# A nanobody against an OB domain: greasy strands among charges

The site on this OB domain-containing protein posed a mixed chemical problem. Isoleucine and valine side chains lay exposed on its strands, with acidic and basic residues close around them. A binder had to cover the nonpolar surface without leaving nearby charges stripped of water and unpaired.

Target: MRAYLEGVHMNDRIFYKEKSLKEVDVEKDDRIKVLGTIVNLDYENSSFDIDDSSGRTTVIVKNSELMKGLKLGQFVRVFGRVVPYEGGFEIIADLIQDMNNLNKEILKEYLELKKSLKA

Starting nanobody: QVQLQESGGGLVQAGGSLRLSCAVSGSLEDLDRVGWYRQAPGKQREFVASIFFTGLKKYRDSVKGRFTISRDNAKNTVYLQMNSLKPEDTAVYYCNAFDASWDPDDKNKRYWGQGTQVTVSS

This is the structural model for those sequences.
């Protein structure tokens, strides 16, 4: 919804705390960012599960159009709100950042640099 | 200004069924998650079931296959169908709603109903 600009994220003054899923304190944490792998997609319910090796939880995506670009096994960063329930939590996503495309851009820049050194 | 009103509780024999209703004042479609918690005397409140605005449903393991949560947006009501009731299901059942604010300076909002008593006799 808001434009994403490279180098200008949702502010480093940080409305979102970086957490592993194991580190989330459902009583204190409200806005978090989590790196993980998509391990279950549910297009009908606009949700997926994220696994960061320390835990697994459900991410709910309010804008169902964002679900169309997601794939199993994709590496993502989720910025979202902690929704507590018994013994755990879910995340309502505000923003989903595709980390696989970032890896491709880094590789592309490396290959371009390698070309220029041969000239 | 969301108010939640539960109804449908009562006394039932083990193995019986009840359907709880949670009437929402305002627009149910504007709430991110509506669900049910329960509390037995001397115990902490525990999660039972929830339904997200997307239709995603979650259940406490001990009620899976026996309880079904559903919503009717036209009636602004969330239901909990409770089948195969057991004495350990005896509790006050509370409707709960959650609304995640998009404003980074604002907190998520949670709403609670007054509760409805469910008593399952052996």

Numbering runs sequentially along each chain and follows no antibody scheme. All structures and changes in binding described here were predicted, not measured. Each variant carried one swap in the nanobody and was compared with the reference, the best design up to that point.

## CDR3 beside the target's R31 and R81

The variant with N108→S, in CDR3, matched the reference in predicted binding. Serine kept the hydrogen bonds that asparagine had made to the target's D30 and R81. Elsewhere, the binder's F52 reached the target's I92, its K58 reached Y85, and its E46 no longer sat near the like-charged E86. These shifts brought no net gain, and the starting design remained the reference.

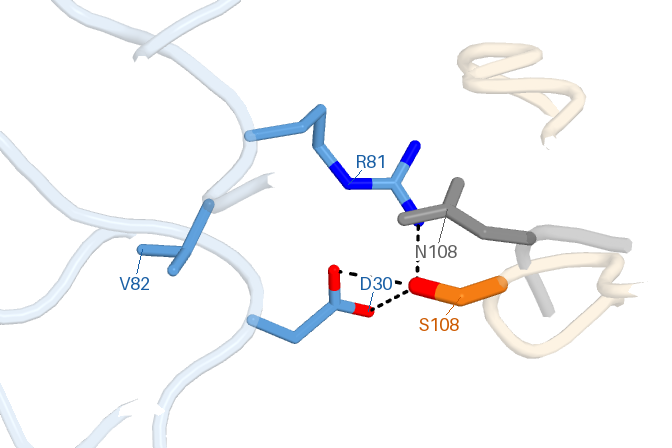
N108→S near the target's D30, R81 and V82, with the old side chain gray, the new one orange and target residues blue. In every panel, a dashed line is a polar contact in that particular model; the description keeps to bonds found in a majority of the models.

With S101→A, also in CDR3, the binder was predicted to bind more strongly than the reference. Serine had hydrogen-bonded to the target's R81 through its backbone, whereas alanine's backbone bonded to R31. The hydroxyl was evidently dispensable, and removing it may have let the loop settle differently. A101 was carried forward.

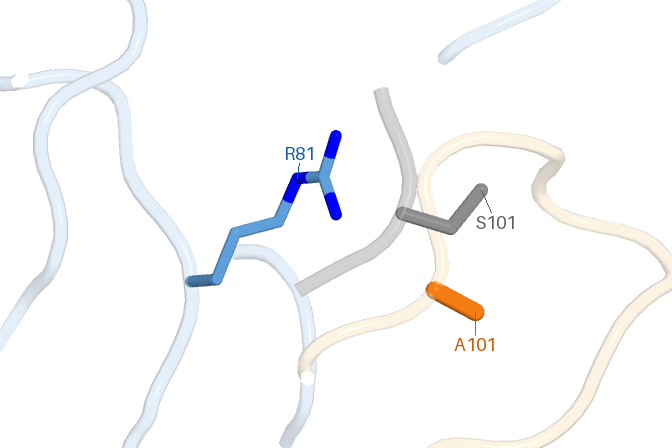
S101→A beside the target's R81.

N108→S, now made alongside A101, gave a far weaker predicted hit than the reference. Asparagine had been hydrogen-bonded to the target's D30, and with serine the binder could not be placed reliably. A swap that had been neutral became costly after a change elsewhere in the same loop.

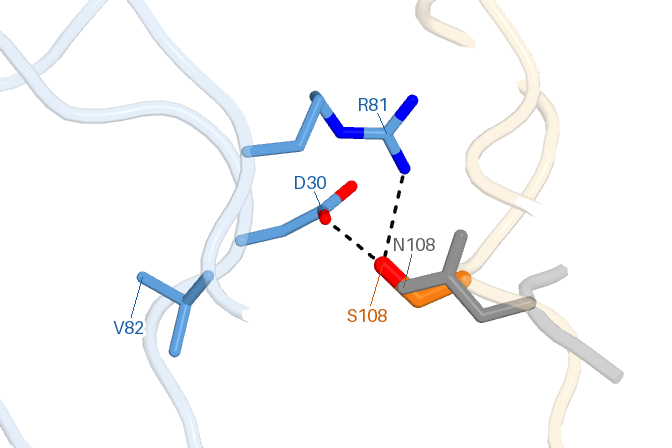
N108→S with the target's D30, R81 and V82.

## CDR2 and CDR3 across the target's strands

The sequence containing F52→W, in CDR2, was modelled as binding more loosely. Phenylalanine had rested against the target's I60 and E90. Tryptophan also covered V83 and I92 and hydrogen-bonded to E90, but CDR3 shifted. The binder's A100 gained contacts with R81 and I92, while its P104 moved from I14 to D30 and its N108 lost the bond to D30. That rearrangement may have outweighed the local gain, and F52 stayed.

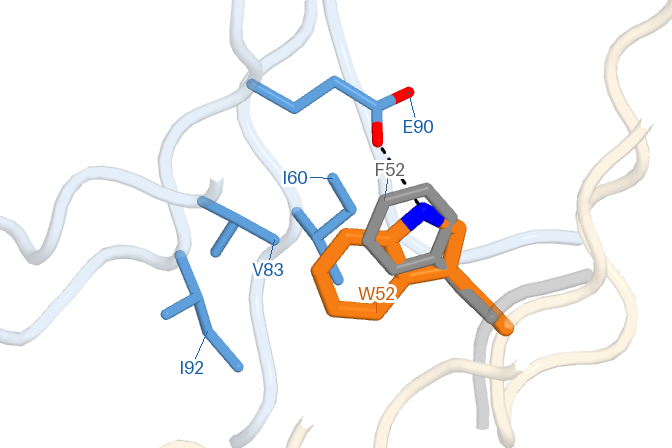
F52→W among the target's I60, V83, E90 and I92.

As a result of R110→E, late in CDR3, predicted affinity increased greatly. Arginine had leaned on the target's P84, whereas glutamate made no lasting contact, and the binder's A100 gained a backbone hydrogen bond to R81. Reversing the charge may have suited a loop that approached the target's arginines, or losing the arginine may have freed the loop to seat better. E110 joined A101 in the reference.

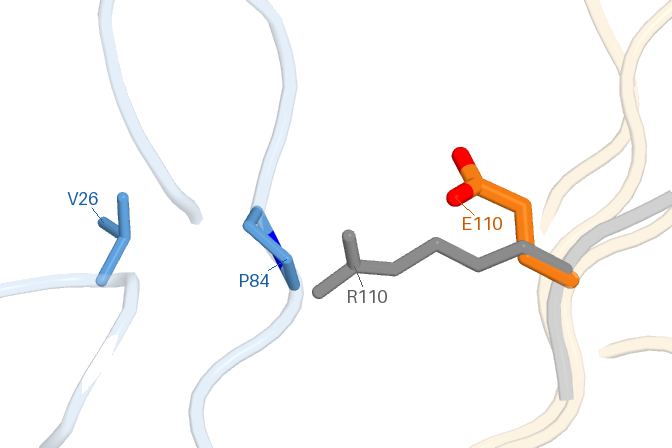
R110→E near the target's V26 and P84.

Judged against this reference, the A101→E variant's predicted hold on the target was far looser. Alanine had supplied a backbone hydrogen bond to the target's R31, and with glutamate no dependable complex emerged. Although target arginines lay nearby, a longer, charged side chain apparently did not fit, so alanine stayed.

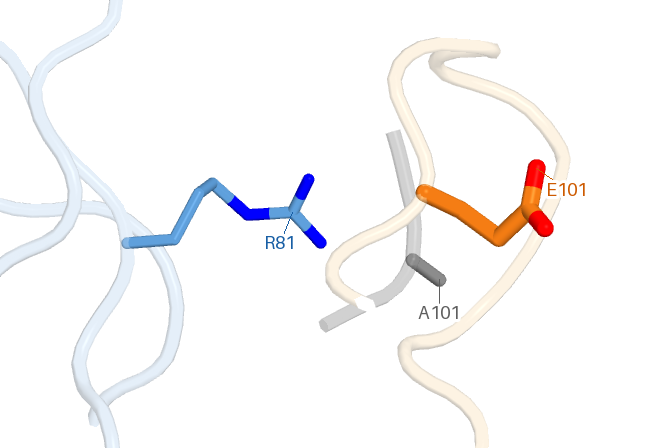
A101→E beside the target's R81.

F52→W, made with E110 present, outperformed the reference in predicted binding. Phenylalanine now touched the target's I60, V83 and E90. Tryptophan kept these, added I92 and hydrogen-bonded to E90, with no contacts lost elsewhere. An indole offers a broad nonpolar face and an NH donor, a good match for greasy residues bordering a carboxylate. The earlier F52→W variant had the same local contacts, so their value seemed to depend on the state of CDR3. W52 was carried forward.

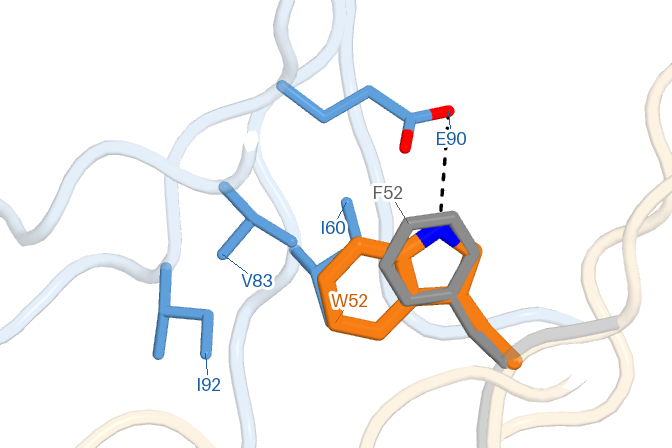
F52→W with the target's I60, V83, E90 and I92.

The W52→N variant was predicted to bind far less strongly than the new reference. Tryptophan had spanned the target's I60, V83, E90 and I92, and its replacement left the binder's position uncertain. Asparagine can also donate a hydrogen bond, but it probably lacked the reach and nonpolar area that either aromatic residue provided.

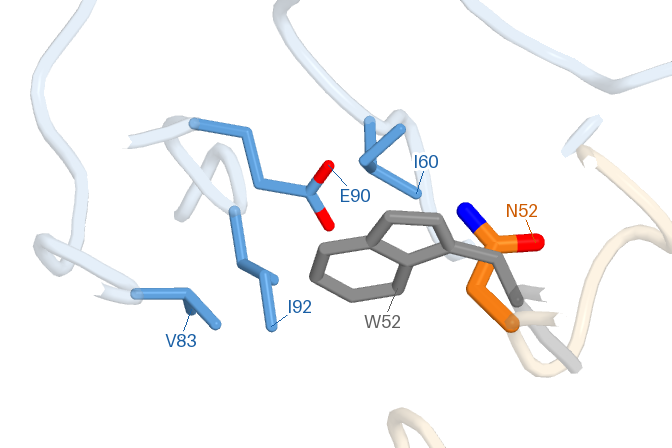
W52→N facing the target's I60, V83, E90 and I92.

## CDR3 along the charged rim

The binder with A100→Q was a much weaker predicted hit. Alanine had only grazed the target's R81, V83 and I92. Glutamine pressed against R81 and I92 and hydrogen-bonded to K62, but the binder's L56 lost I60, its F98 lost P84, and its A101 lost the bond to R31. The larger side chain probably wedged the surfaces apart, and alanine was retained.

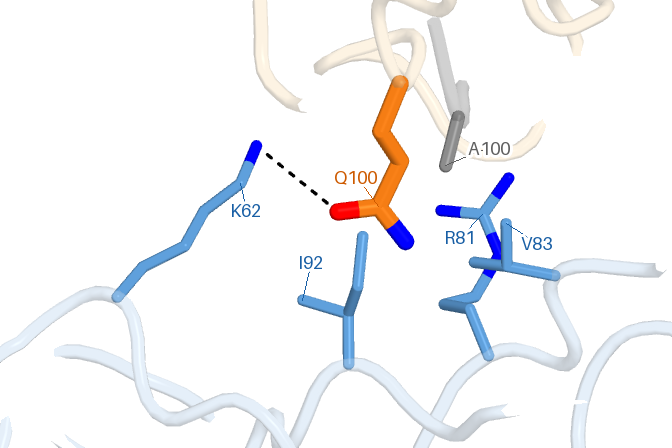
A100→Q among the target's K62, R81, V83 and I92.

The sequence containing W102→E bound with about the same predicted tightness. Tryptophan had lain against the target's V8, I14 and D94. Glutamate instead formed salt bridges with K62 and R81 and kept the backbone bond to R31, while the binder's D103 lost its salt bridge to R13. The gains and losses seemed to cancel, and W102 stayed.

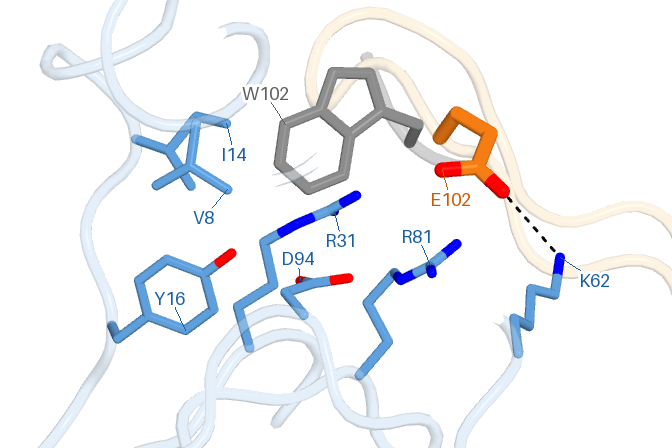
W102→E with the target's V8, I14, Y16, R31, K62, R81 and D94.

With D103→T, predicted affinity decreased sharply. Aspartate's salt bridge to the target's R13 gave way to a backbone hydrogen bond to R31. The binder's W102 also left V8 and I14, and its L56 left I60. Neutral threonine could not replace the charge pair, and the loss probably unsettled the neighbouring packing. The swap was dropped.

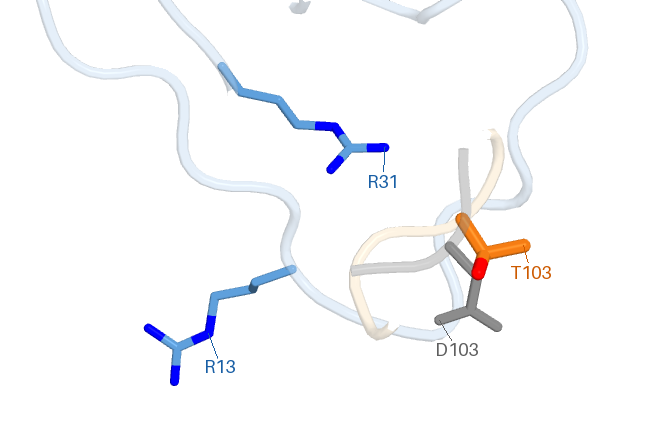
D103→T near the target's R13 and R31.

Against the reference, the N108→D variant's modelled hold was far looser. Asparagine by now only brushed the target's D30 and V82. Aspartate brushed V82 alone, and the binder's W102 lost V8. Repulsion from D30 was plausible, but neutral serine had also been costly once A101 was present, so asparagine may have helped shape the loop. These faint contacts did not explain so large a loss, and N108 was kept.

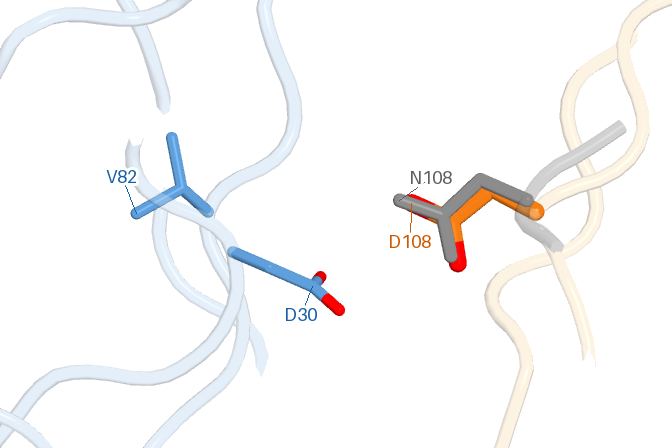
N108→D beside the target's D30 and V82.

## CDR1 and CDR3 around the target's charged residues

R33→S, in CDR1, underperformed the reference by a wide predicted margin. Arginine had hydrogen-bonded to the backbone of the target's P84 and formed a salt bridge with E90. With serine, no trustworthy binding arrangement was found. A short, neutral side chain presumably could neither bridge those partners nor balance the acid, so R33 remained.

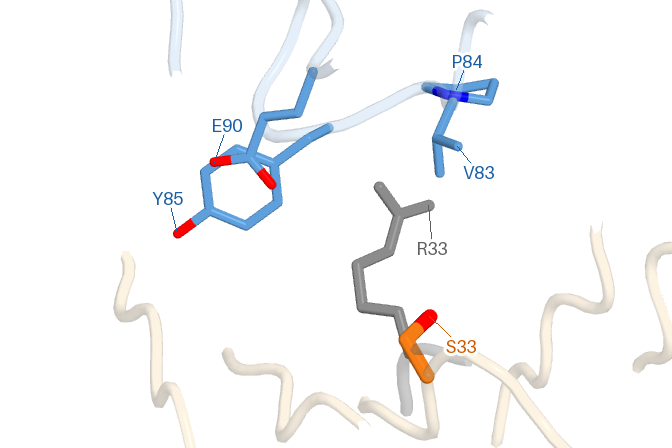
R33→S near the target's V83, P84, Y85 and E90.

The neighbouring D32→T variant was expected to bind far less strongly. Aspartate had formed a salt bridge with the target's K62, whereas threonine merely skimmed I92. The binder's R33 also lost its bridge to E90, its W102 lost V8, and its T54 traded packing against N45 for I60. The aspartate seemed to help position the wider interface, and it stayed.

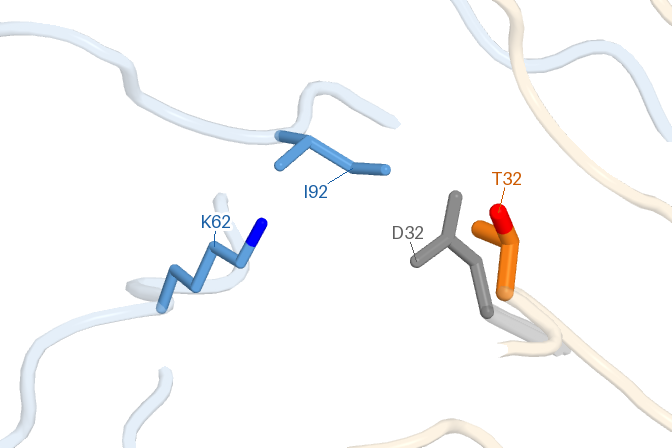
D32→T with the target's K62 and I92.

Back in CDR3, the binder with A101→W was a far weaker predicted hit. Its backbone kept the hydrogen bond to the target's R31 and added one to R81, but the binder's D103 lost its salt bridge to R13. The large ring gained no packing and may have displaced the loop, so the swap was not kept.

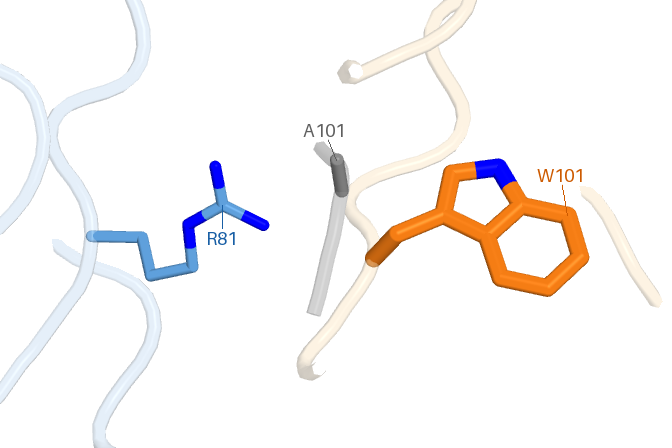
A101→W beside the target's R81.

The sequence containing A101→P was predicted to bind more loosely. The backbone bond to the target's R31 survived, but the binder's W102 lost V8 and gained R81, and its D103 again lost R13. Proline restricts backbone angles and may have bent the loop unfavourably, though it cost less than glutamate or tryptophan. Alanine remained.

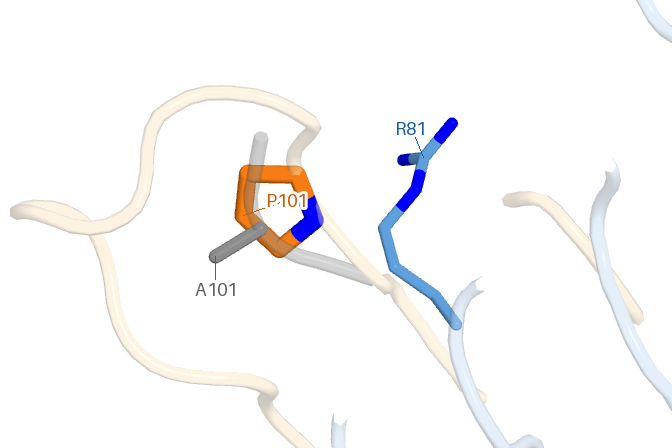
A101→P next to the target's R81.

As a result of D32→E, in CDR1, computed affinity fell steeply. Glutamate preserved the salt bridge to the target's K62 and added packing against I92, yet the binder's L56 lost I60 and its W102 lost V8 and I14. Together with the threonine variant, this suggested that both charge and length mattered, since an extra methylene could keep the ion pair while shifting the binder. D32 was retained.

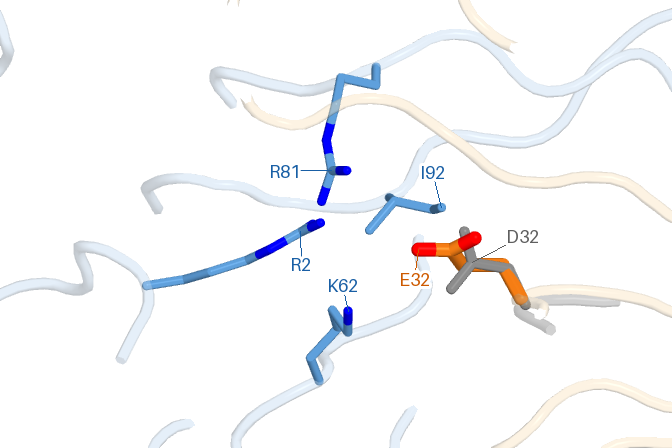
D32→E with the target's R2, K62, R81 and I92.

## The whole interface

The best design combined S101→A, R110→E and F52→W. It was predicted to bind far better than the starting nanobody, and its interface was modelled with confidence.

Final nanobody: QVQLQESGGGLVQAGGSLRLSCAVSGSLEDLDRVGWYRQAPGKQREFVASIWFTGLKKYRDSVKGRFTISRDNAKNTVYLQMNSLKPEDTAVYYCNAFDAAWDPDDKNKEYWGQGTQVTVSS

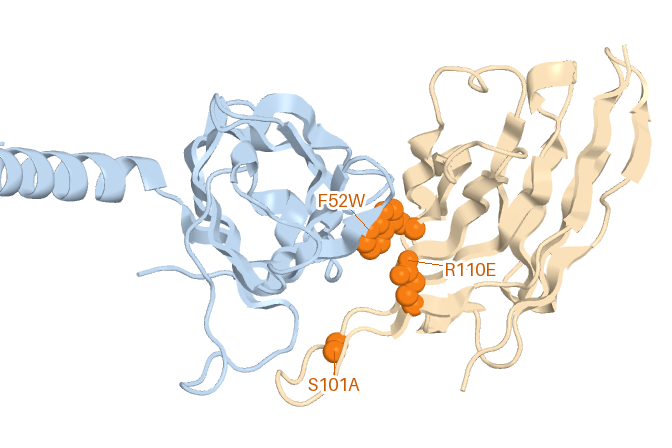
The final complex, with the target pale blue, the binder pale orange and the side chains that differ from the start as orange spheres.

The predictions favored a large aromatic at binder position 52, covering the target's I60, V83 and I92 and hydrogen-bonding to E90, although tryptophan beat phenylalanine only once E110 was present. The binder's F47, F53, L56 and F98 supplied surrounding packing but were never varied.

Around that core, the predictions favored specific charge pairs: the binder's short D32 with the target's K62, its long R33 with E90, and its D103 with R13. In CDR3 they favored alanine at 100 and 101, asparagine at 108, and glutamate over arginine at 110. Position 102 accepted either tryptophan for packing or glutamate for salt bridges.

The changes to avoid, by these predictions, were a small polar residue at 52, larger or rigid residues at 100 or 101, serine or aspartate at 108 alongside A101, neutral replacements at 32, 33 or 103, and a longer acid at 32. A new contact was no guarantee of better predicted binding when it disturbed contacts elsewhere.